The starting design is a nanobody modelled against a four-helix bundle protein from Bacteroidota, lying across its helices with all three CDR loops and part of the framework.

Target: MAKVERFEDLKIYQQAISIAIDIYKMFAEGNVKIDYGTRDQMQRAAMSISNNIAEGFEYDNNADFIRFLKYAKGSAGELRNQLYVLKELKMIDDAYYQNKYDELIQLSRQLAAFSKYLKNRQPNNN

Starting nanobody: QVQLVESGGGLVQPGRSLRLSCAASGYNVSNNYAAWYRQAPGKQRELVASISAIGFTNYADSVKGRFTISRDNGKNTVYLQMNSLKPEDTAVYYCNVGAGSYWGQGTQVTVSS

Predicted starting complex, target first:
Amino acid sequence: MAKVERFEDLKIYQQAISIAIDIYKMFAEGNVKIDYGTRDQMQRAAMSISNNIAEGFEYDNNADFIRFLKYAKGSAGELRNQLYVLKELKMIDDAYYQNKYDELIQLSRQLAAFSKYLKNRQPNNN
Amino acid sequence: QVQLVESGGGLVQPGRSLRLSCAASGYNVSNNYAAWYRQAPGKQRELVASISAIGFTNYADSVKGRFTISRDNGKNTVYLQMNSLKPEDTAVYYCNVGAGSYWGQGTQVTVSS
């Protein structure tokens, strides 16, 4: 945090963007066919991870950033759940599902760790 | 029609290197997720390495530091460089794109002492 001037340079942001683009391309260029409503919900959940990181960063204080990192973590969980549904519907391969599951778990852990780092760095409260 | 052709497998001694190639046609590997998986006899298919649409790589713990995934967008090809091969790396290696939609036929890698 102390070395970072822009949210684009945060590792958690870059990982969230990478996941979101993979999800959009999964629907656009893969052979995953599902109803529009479910596709829309998954793309929104994927995009929300990075959106919350960016918004929290731009408030320029740790208490707000920590709150938005929690929202980002929630969105990562939502997407992980939606991928499980696609796997159970046999619309994505089990091995591909496990790979994305692991990526989302790792991102969720990094979001929690970054929140803890920010909380420990607040000068007067939190 | 999407077609993936893996090549570069073979029989090698432990400690040697191989480079696998996955040439794609009918699917653009540029700015798209791609992965290498492997399956040993009697085991489930497992992720070896992946590369995201924007170039982030991920590796199974068992191959981290020894294997490198890359792609050449100009040749529409995904690579797996496998260094310091061990007998436990013996498997059929598969290229995967399209969220599990498209798989190659596989290439055998055998590492025997």

Residues are numbered sequentially along each chain, not by an antibody scheme. The binder's CDR1 reaches target Lys25 and Glu29, with Tyr33 resting against target Asp22, Tyr96, Asn99 and Lys100. CDR2 follows the helix around target Ser18, while CDR3 and the framework cover target Met26, Asn31, Asp93 and Ala95. All structures are computed, and every verdict on binding is a prediction from those models, not a measurement.

What happens when the binder takes Tyr27 to Arg, Asn31 to Trp and Ser50 to Asp? The calculation strongly disfavors it and finds no reliable pose. Tyr27 had leaned on target Glu29, and the binder's Asn31 backbone had hydrogen-bonded to target Lys25. A bulky indole may crowd that spot, but the three swaps cannot be separated.

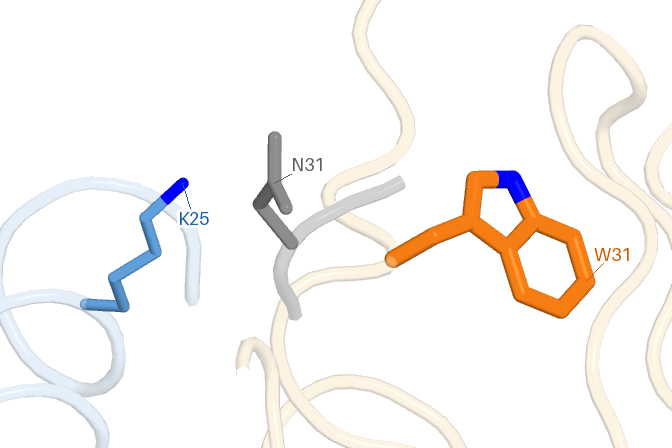
Asn31 to Trp near target Lys25, laid onto the earlier pose, with the old side chain gray, the new one orange and target residues blue. These views use one predicted model apiece and draw its polar contacts as dashes; the text counts only contacts that most of the models share.

How about Asn32 to Ser with Ile54 to Tyr? This is a better predicted binder and becomes the baseline. In CDR2, Tyr54 keeps isoleucine's contacts with target Ser18 and Ile21, adds Gln14 and Ile17, and bonds to Ser18 through its backbone. Ser32 trades a hydrogen bond with target Glu29 for one with Lys25. The ring's wider coverage of the helix plausibly helps, though either swap could contribute.

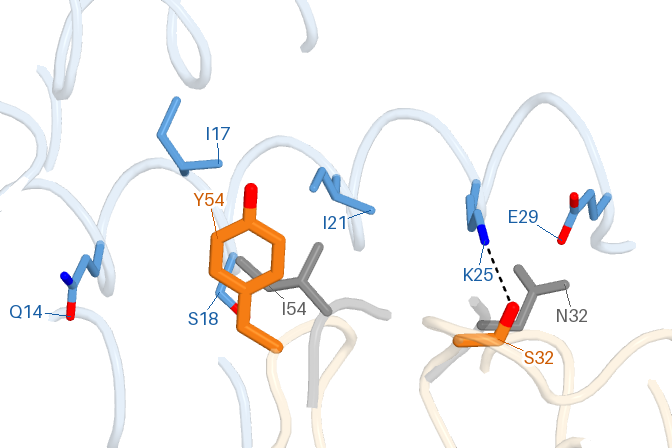
Ile54 to Tyr and Asn32 to Ser, with target Gln14, Ile17, Ser18, Ile21, Lys25 and Glu29.

The next round pairs Asn58 to Thr with Ser101 to Asn: how does it fare? It is a poorer predicted binder. Position 58 only grazes target Asn99 either way. In CDR3, Ser101 had nestled against target Gly30 and Asn31, bonding to the latter's backbone, whereas asparagine hardly reaches them. That loosening is the likelier cause.

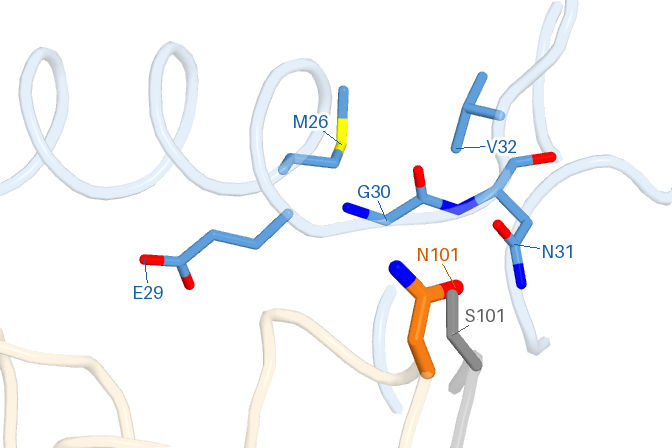
Ser101 to Asn beside target Gly30 and Asn31.

What do Ser50 to Lys and Ser101 to Asp do? They yield a far poorer predicted binder with no trustworthy placement. Both serines make hydrogen bonds in the baseline, to target Asn99 and the target Asn31 backbone respectively. Larger, charged groups may not fit where these hydroxyls sit.

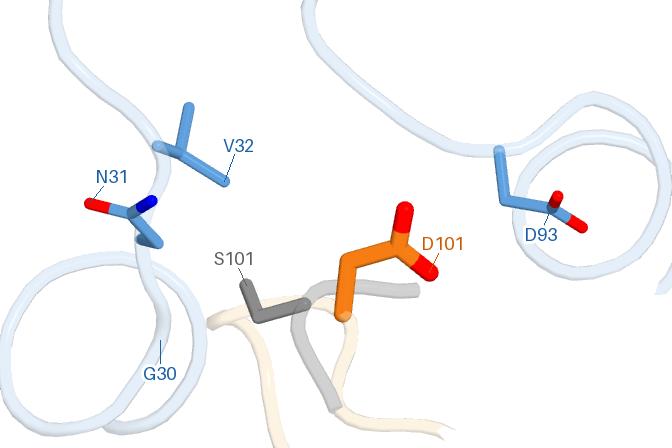
Ser101 to Asp on the earlier pose, near target Gly30, Asn31 and Asp93.

What if Tyr33 to Phe and Ser52 to Ala each remove a hydroxyl? The pair is heavily disfavored by the calculation, and the pose becomes uncertain. Alanine cannot make Ser52's hydrogen bond to target Ser18. Phenylalanine keeps the ring that lay against target Tyr96, Asn99 and Lys100, but loses its polar tip. At least one of these hydroxyls appears to matter.

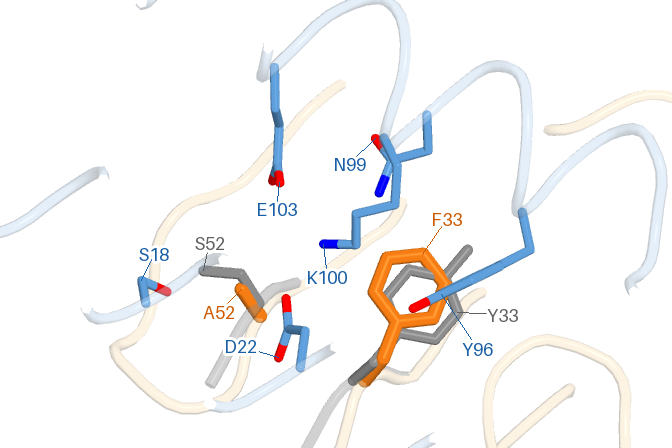
Tyr33 to Phe and Ser52 to Ala on the earlier pose, with target Ser18, Tyr96, Asn99 and Lys100.

Where do Tyr27 to Phe, Tyr33 to Asp and Ser50 to Gly lead? To a much poorer predicted binder, which the model cannot place. Tyr27 is marginal in this baseline, but aspartate removes Tyr33's broad packing surface, and glycine cannot keep Ser50's side-chain bond to target Asn99. Either loss could be responsible.

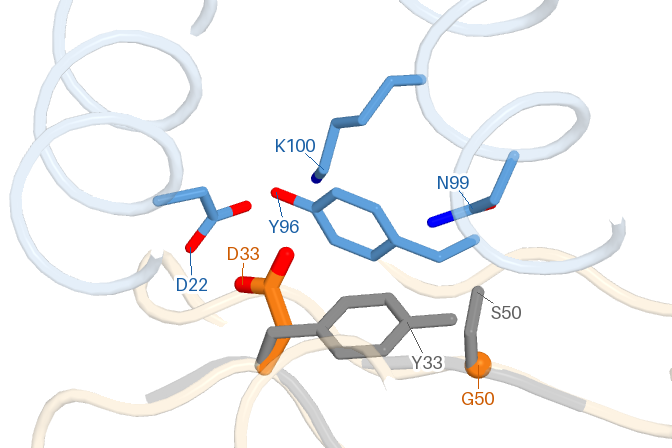
Tyr33 to Asp and Ser50 to Gly on the earlier pose, with target Asp22, Tyr96, Asn99 and Lys100.

And Tyr27 to Val, Phe56 to His and Tyr102 to His? The calculation strongly disfavors the trio, leaving no dependable pose. Both tyrosines merely skim the target, while Phe56 covers target Gln14, Gln15 and Ser18. A smaller, more polar ring may cover them less well, although the outer swaps could also disturb the binder's loops.

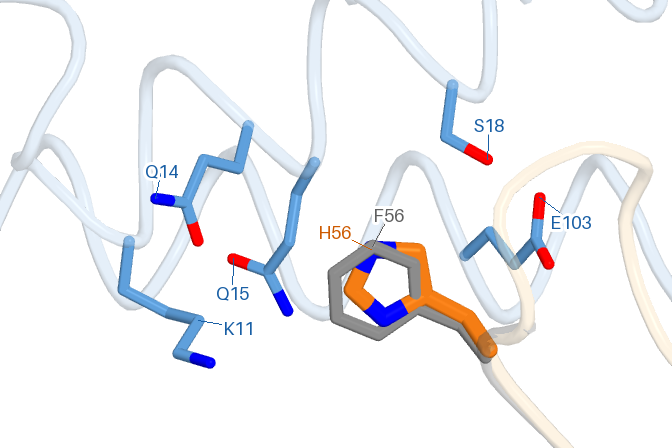
Phe56 to His on the earlier pose, near target Gln14, Gln15 and Ser18.

What comes of Tyr27 to Arg with Tyr33 to His? The result is a far poorer predicted binder without a settled pose. Histidine is aromatic but shorter than tyrosine, and may not span target Tyr96, Asn99 and Lys100. Arg27 also appeared in the opening round, so it remains a suspect.

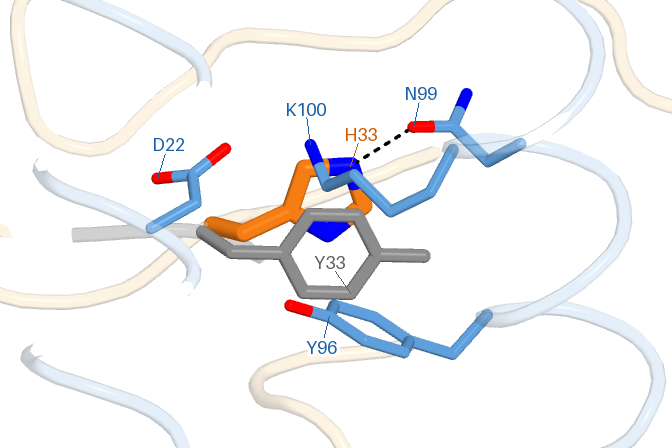
Tyr33 to His, with target Asp22, Tyr96, Asn99 and Lys100.

How does CDR2 respond to Tyr54 to Gly and Phe56 to Lys? This variant is sharply disfavored by the calculation, with no credible docking. The two rings had covered the target helix from Gln14 to Ile21. Glycine offers no side chain and lysine is flexible and charged, so much of that packing presumably disappears.

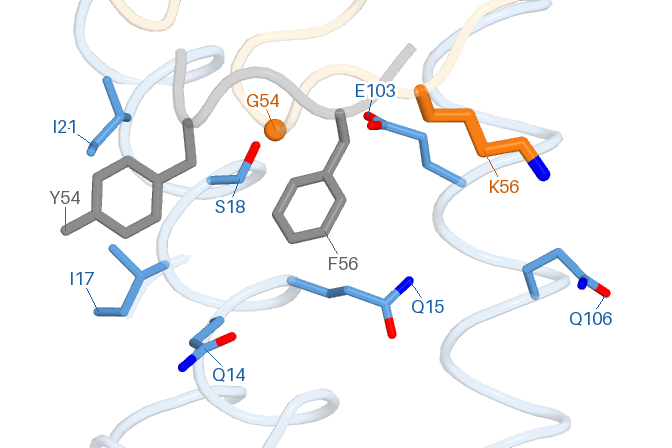
Tyr54 to Gly and Phe56 to Lys, with target Gln14, Gln15, Ile17, Ser18 and Ile21.

What about Phe56 to Arg, Ser101 to Arg and Tyr102 to Leu? The design is a poorer predicted binder, and it shifts on the target. Arg56 leaves the Ser18 helix and only brushes target Asn99, Asp102 and Gln106. Arg101 bonds to the backbone of target Lys90, and Leu102 meets target Asn31, but the binder's Tyr37 loses its hold on target Ala95 and Tyr96. The new contacts apparently do not repay the old.

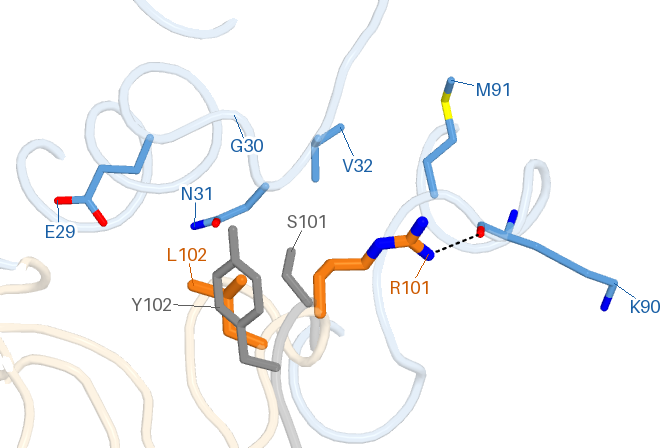
Ser101 to Arg and Tyr102 to Leu, with target Gly30, Asn31 and Lys90.

Suppose the swaps are Ser30 to Gly and Ser52 to Phe? The calculation disfavors them by a wide margin, and no convincing pose emerges. Ser30 bonds to target Lys25 through its backbone, which glycine could in principle still do. Phenylalanine cannot replace Ser52's bond to target Ser18 and needs far more room, making it the likelier culprit.

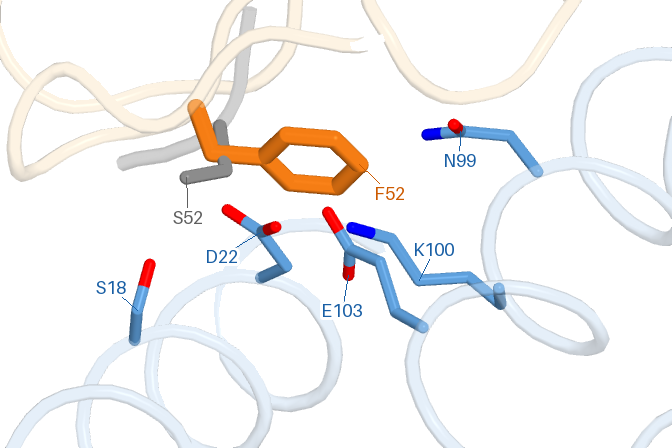
Ser52 to Phe on the earlier pose, near target Ser18 and Asp22.

What follows from Asn31 to Tyr, Tyr33 to Lys and Ser52 to Asp? A far poorer predicted binder, again lacking a reliable pose. The swaps add bulk near target Lys25, remove the ring beside target Tyr96 and Lys100, and put a charge at the bond to target Ser18. Their effects cannot be untangled.

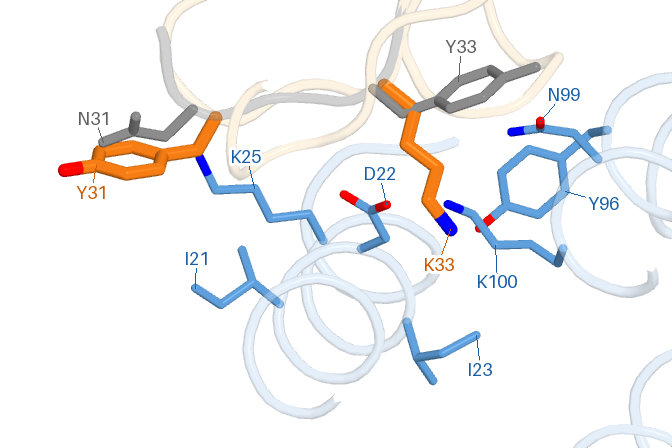
Asn31 to Tyr and Tyr33 to Lys on the earlier pose, with target Asp22, Lys25, Tyr96 and Lys100.

Does Ser52 to Asp behave differently alongside Gly98 to Arg? No, this too is strongly disfavored by the calculation, with the placement in doubt. Aspartate cannot donate a hydrogen bond as serine can, and nearby target Asp22 may repel it. Gly98 only skirts target Gly30 and Asn31, but arginine could reshape CDR3.

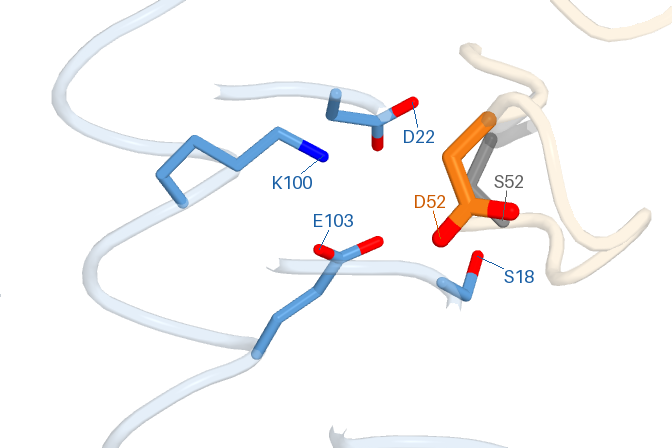
Ser52 to Asp on the earlier pose, with target Ser18, Asp22 and Glu103.

How do Ser32 to Asn, Phe56 to Tyr and Tyr102 to Asn fare? They give a better predicted binder, the new baseline. Asn32 restores the original hydrogen bond to target Glu29. Tyr56 stays on target Gln15 and Ser18, its hydroxyl a reasonable match for this polar surface, while Asn102 makes no lasting contact. Elsewhere, the binder's Tyr33 regains target Asp22, Tyr37 bonds to target Asn99 as Ser50 lets go of it, and Ala99 reaches target Ile92. No single swap can take the credit.

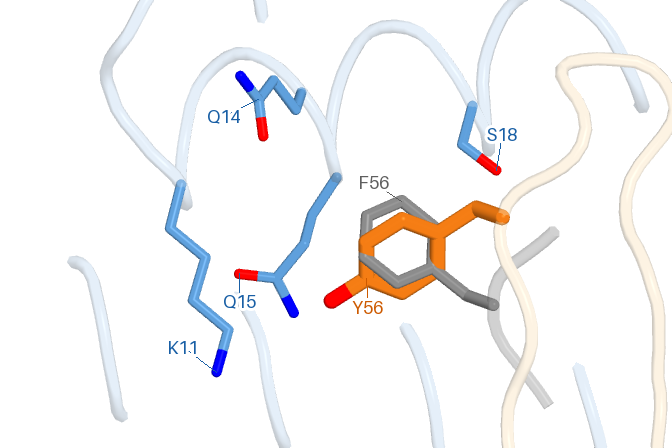
Phe56 to Tyr, with target Lys11, Gln14, Gln15 and Ser18.

What happens in CDR3 with Asn96 to Glu, Gly100 to Thr and Ser101 to Thr? The design is a much poorer predicted binder and has no secure pose. Ser101 now hydrogen-bonds to target Asp93, which the other two positions lightly touch. Glutamate may repel that acid, and two branched threonines may strain the loop.

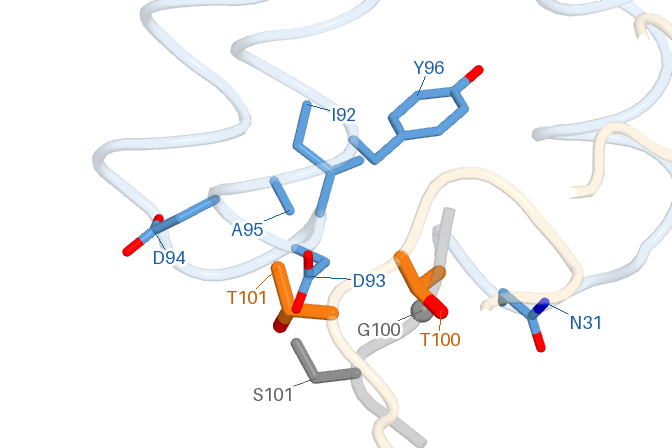
Gly100 to Thr and Ser101 to Thr on the earlier pose, with target Asn31, Ile92 and Asp93.

And if the round brings Asn32 to Asp with Ser101 to Met? The calculation heavily disfavors it. Asp32 lies against target Lys25 but loses the bond to Glu29, a fellow acid. Met101 touches target Ile92 and Asp93 but gives up serine's hydrogen bond to Asp93. Packing seems a poor substitute for these two polar links.

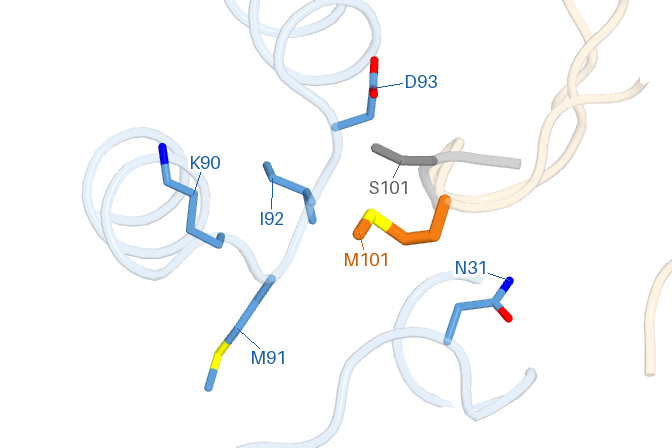
Ser101 to Met, with target Asn31, Ile92 and Asp93.

What do Ser52 to Lys and Gly100 to Gln bring? A far poorer predicted binder, with no clear pose. Lysine might seem suited to nearby target Asp22 and Glu103, but it is much longer than the serine that bonds to target Ser18. Glutamine could also constrain CDR3 near target Asp93.

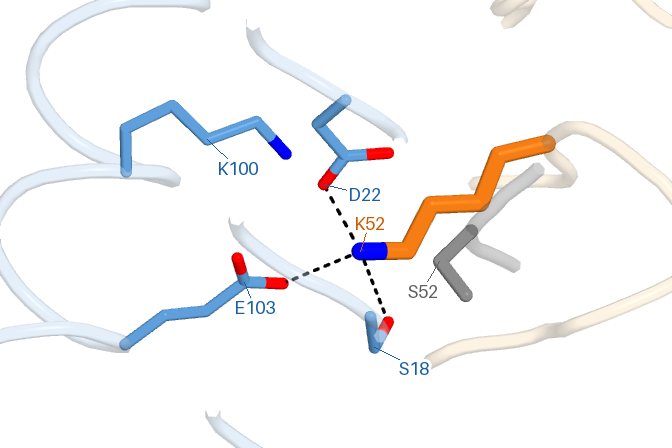
Ser52 to Lys, with target Ser18, Asp22, Lys100 and Glu103.

The best design overall comes from round 14 and carries Ile54 to Tyr, Phe56 to Tyr and Tyr102 to Asn, with Asn32 back as it began. It is a far better predicted binder than the start, though its modelled interface is only moderately certain.

Final nanobody: QVQLVESGGGLVQPGRSLRLSCAASGYNVSNNYAAWYRQAPGKQRELVASISAYGYTNYADSVKGRFTISRDNGKNTVYLQMNSLKPEDTAVYYCNVGAGSNWGQGTQVTVSS

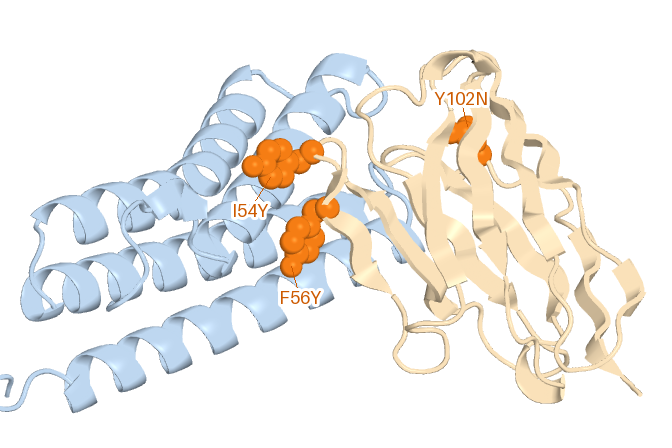
The whole final complex, with the target pale blue, the binder pale orange and side chains that differ from the start as orange spheres.

For this target, the predictions favor large aromatic rings at binder positions 54 and 56, covering the helix around target Ser18, and tyrosine at 33, against target Asp22, Tyr96, Asn99 and Lys100. Between these they favor small hydrogen-bonding side chains: Ser52 for target Ser18, Ser101 for target Asp93, and a neutral residue such as Asn32 for target Glu29. The binder's Ala99 and framework Tyr37, Leu47 and Trp103 complete the interface, though none was varied. Since swaps always came in groups, the cautions are inferences: avoid bulk or charge at 50, 52 and 101, removing the CDR2 rings, replacing Tyr33 or the CDR3 glycines, and placing acids next to the target's own.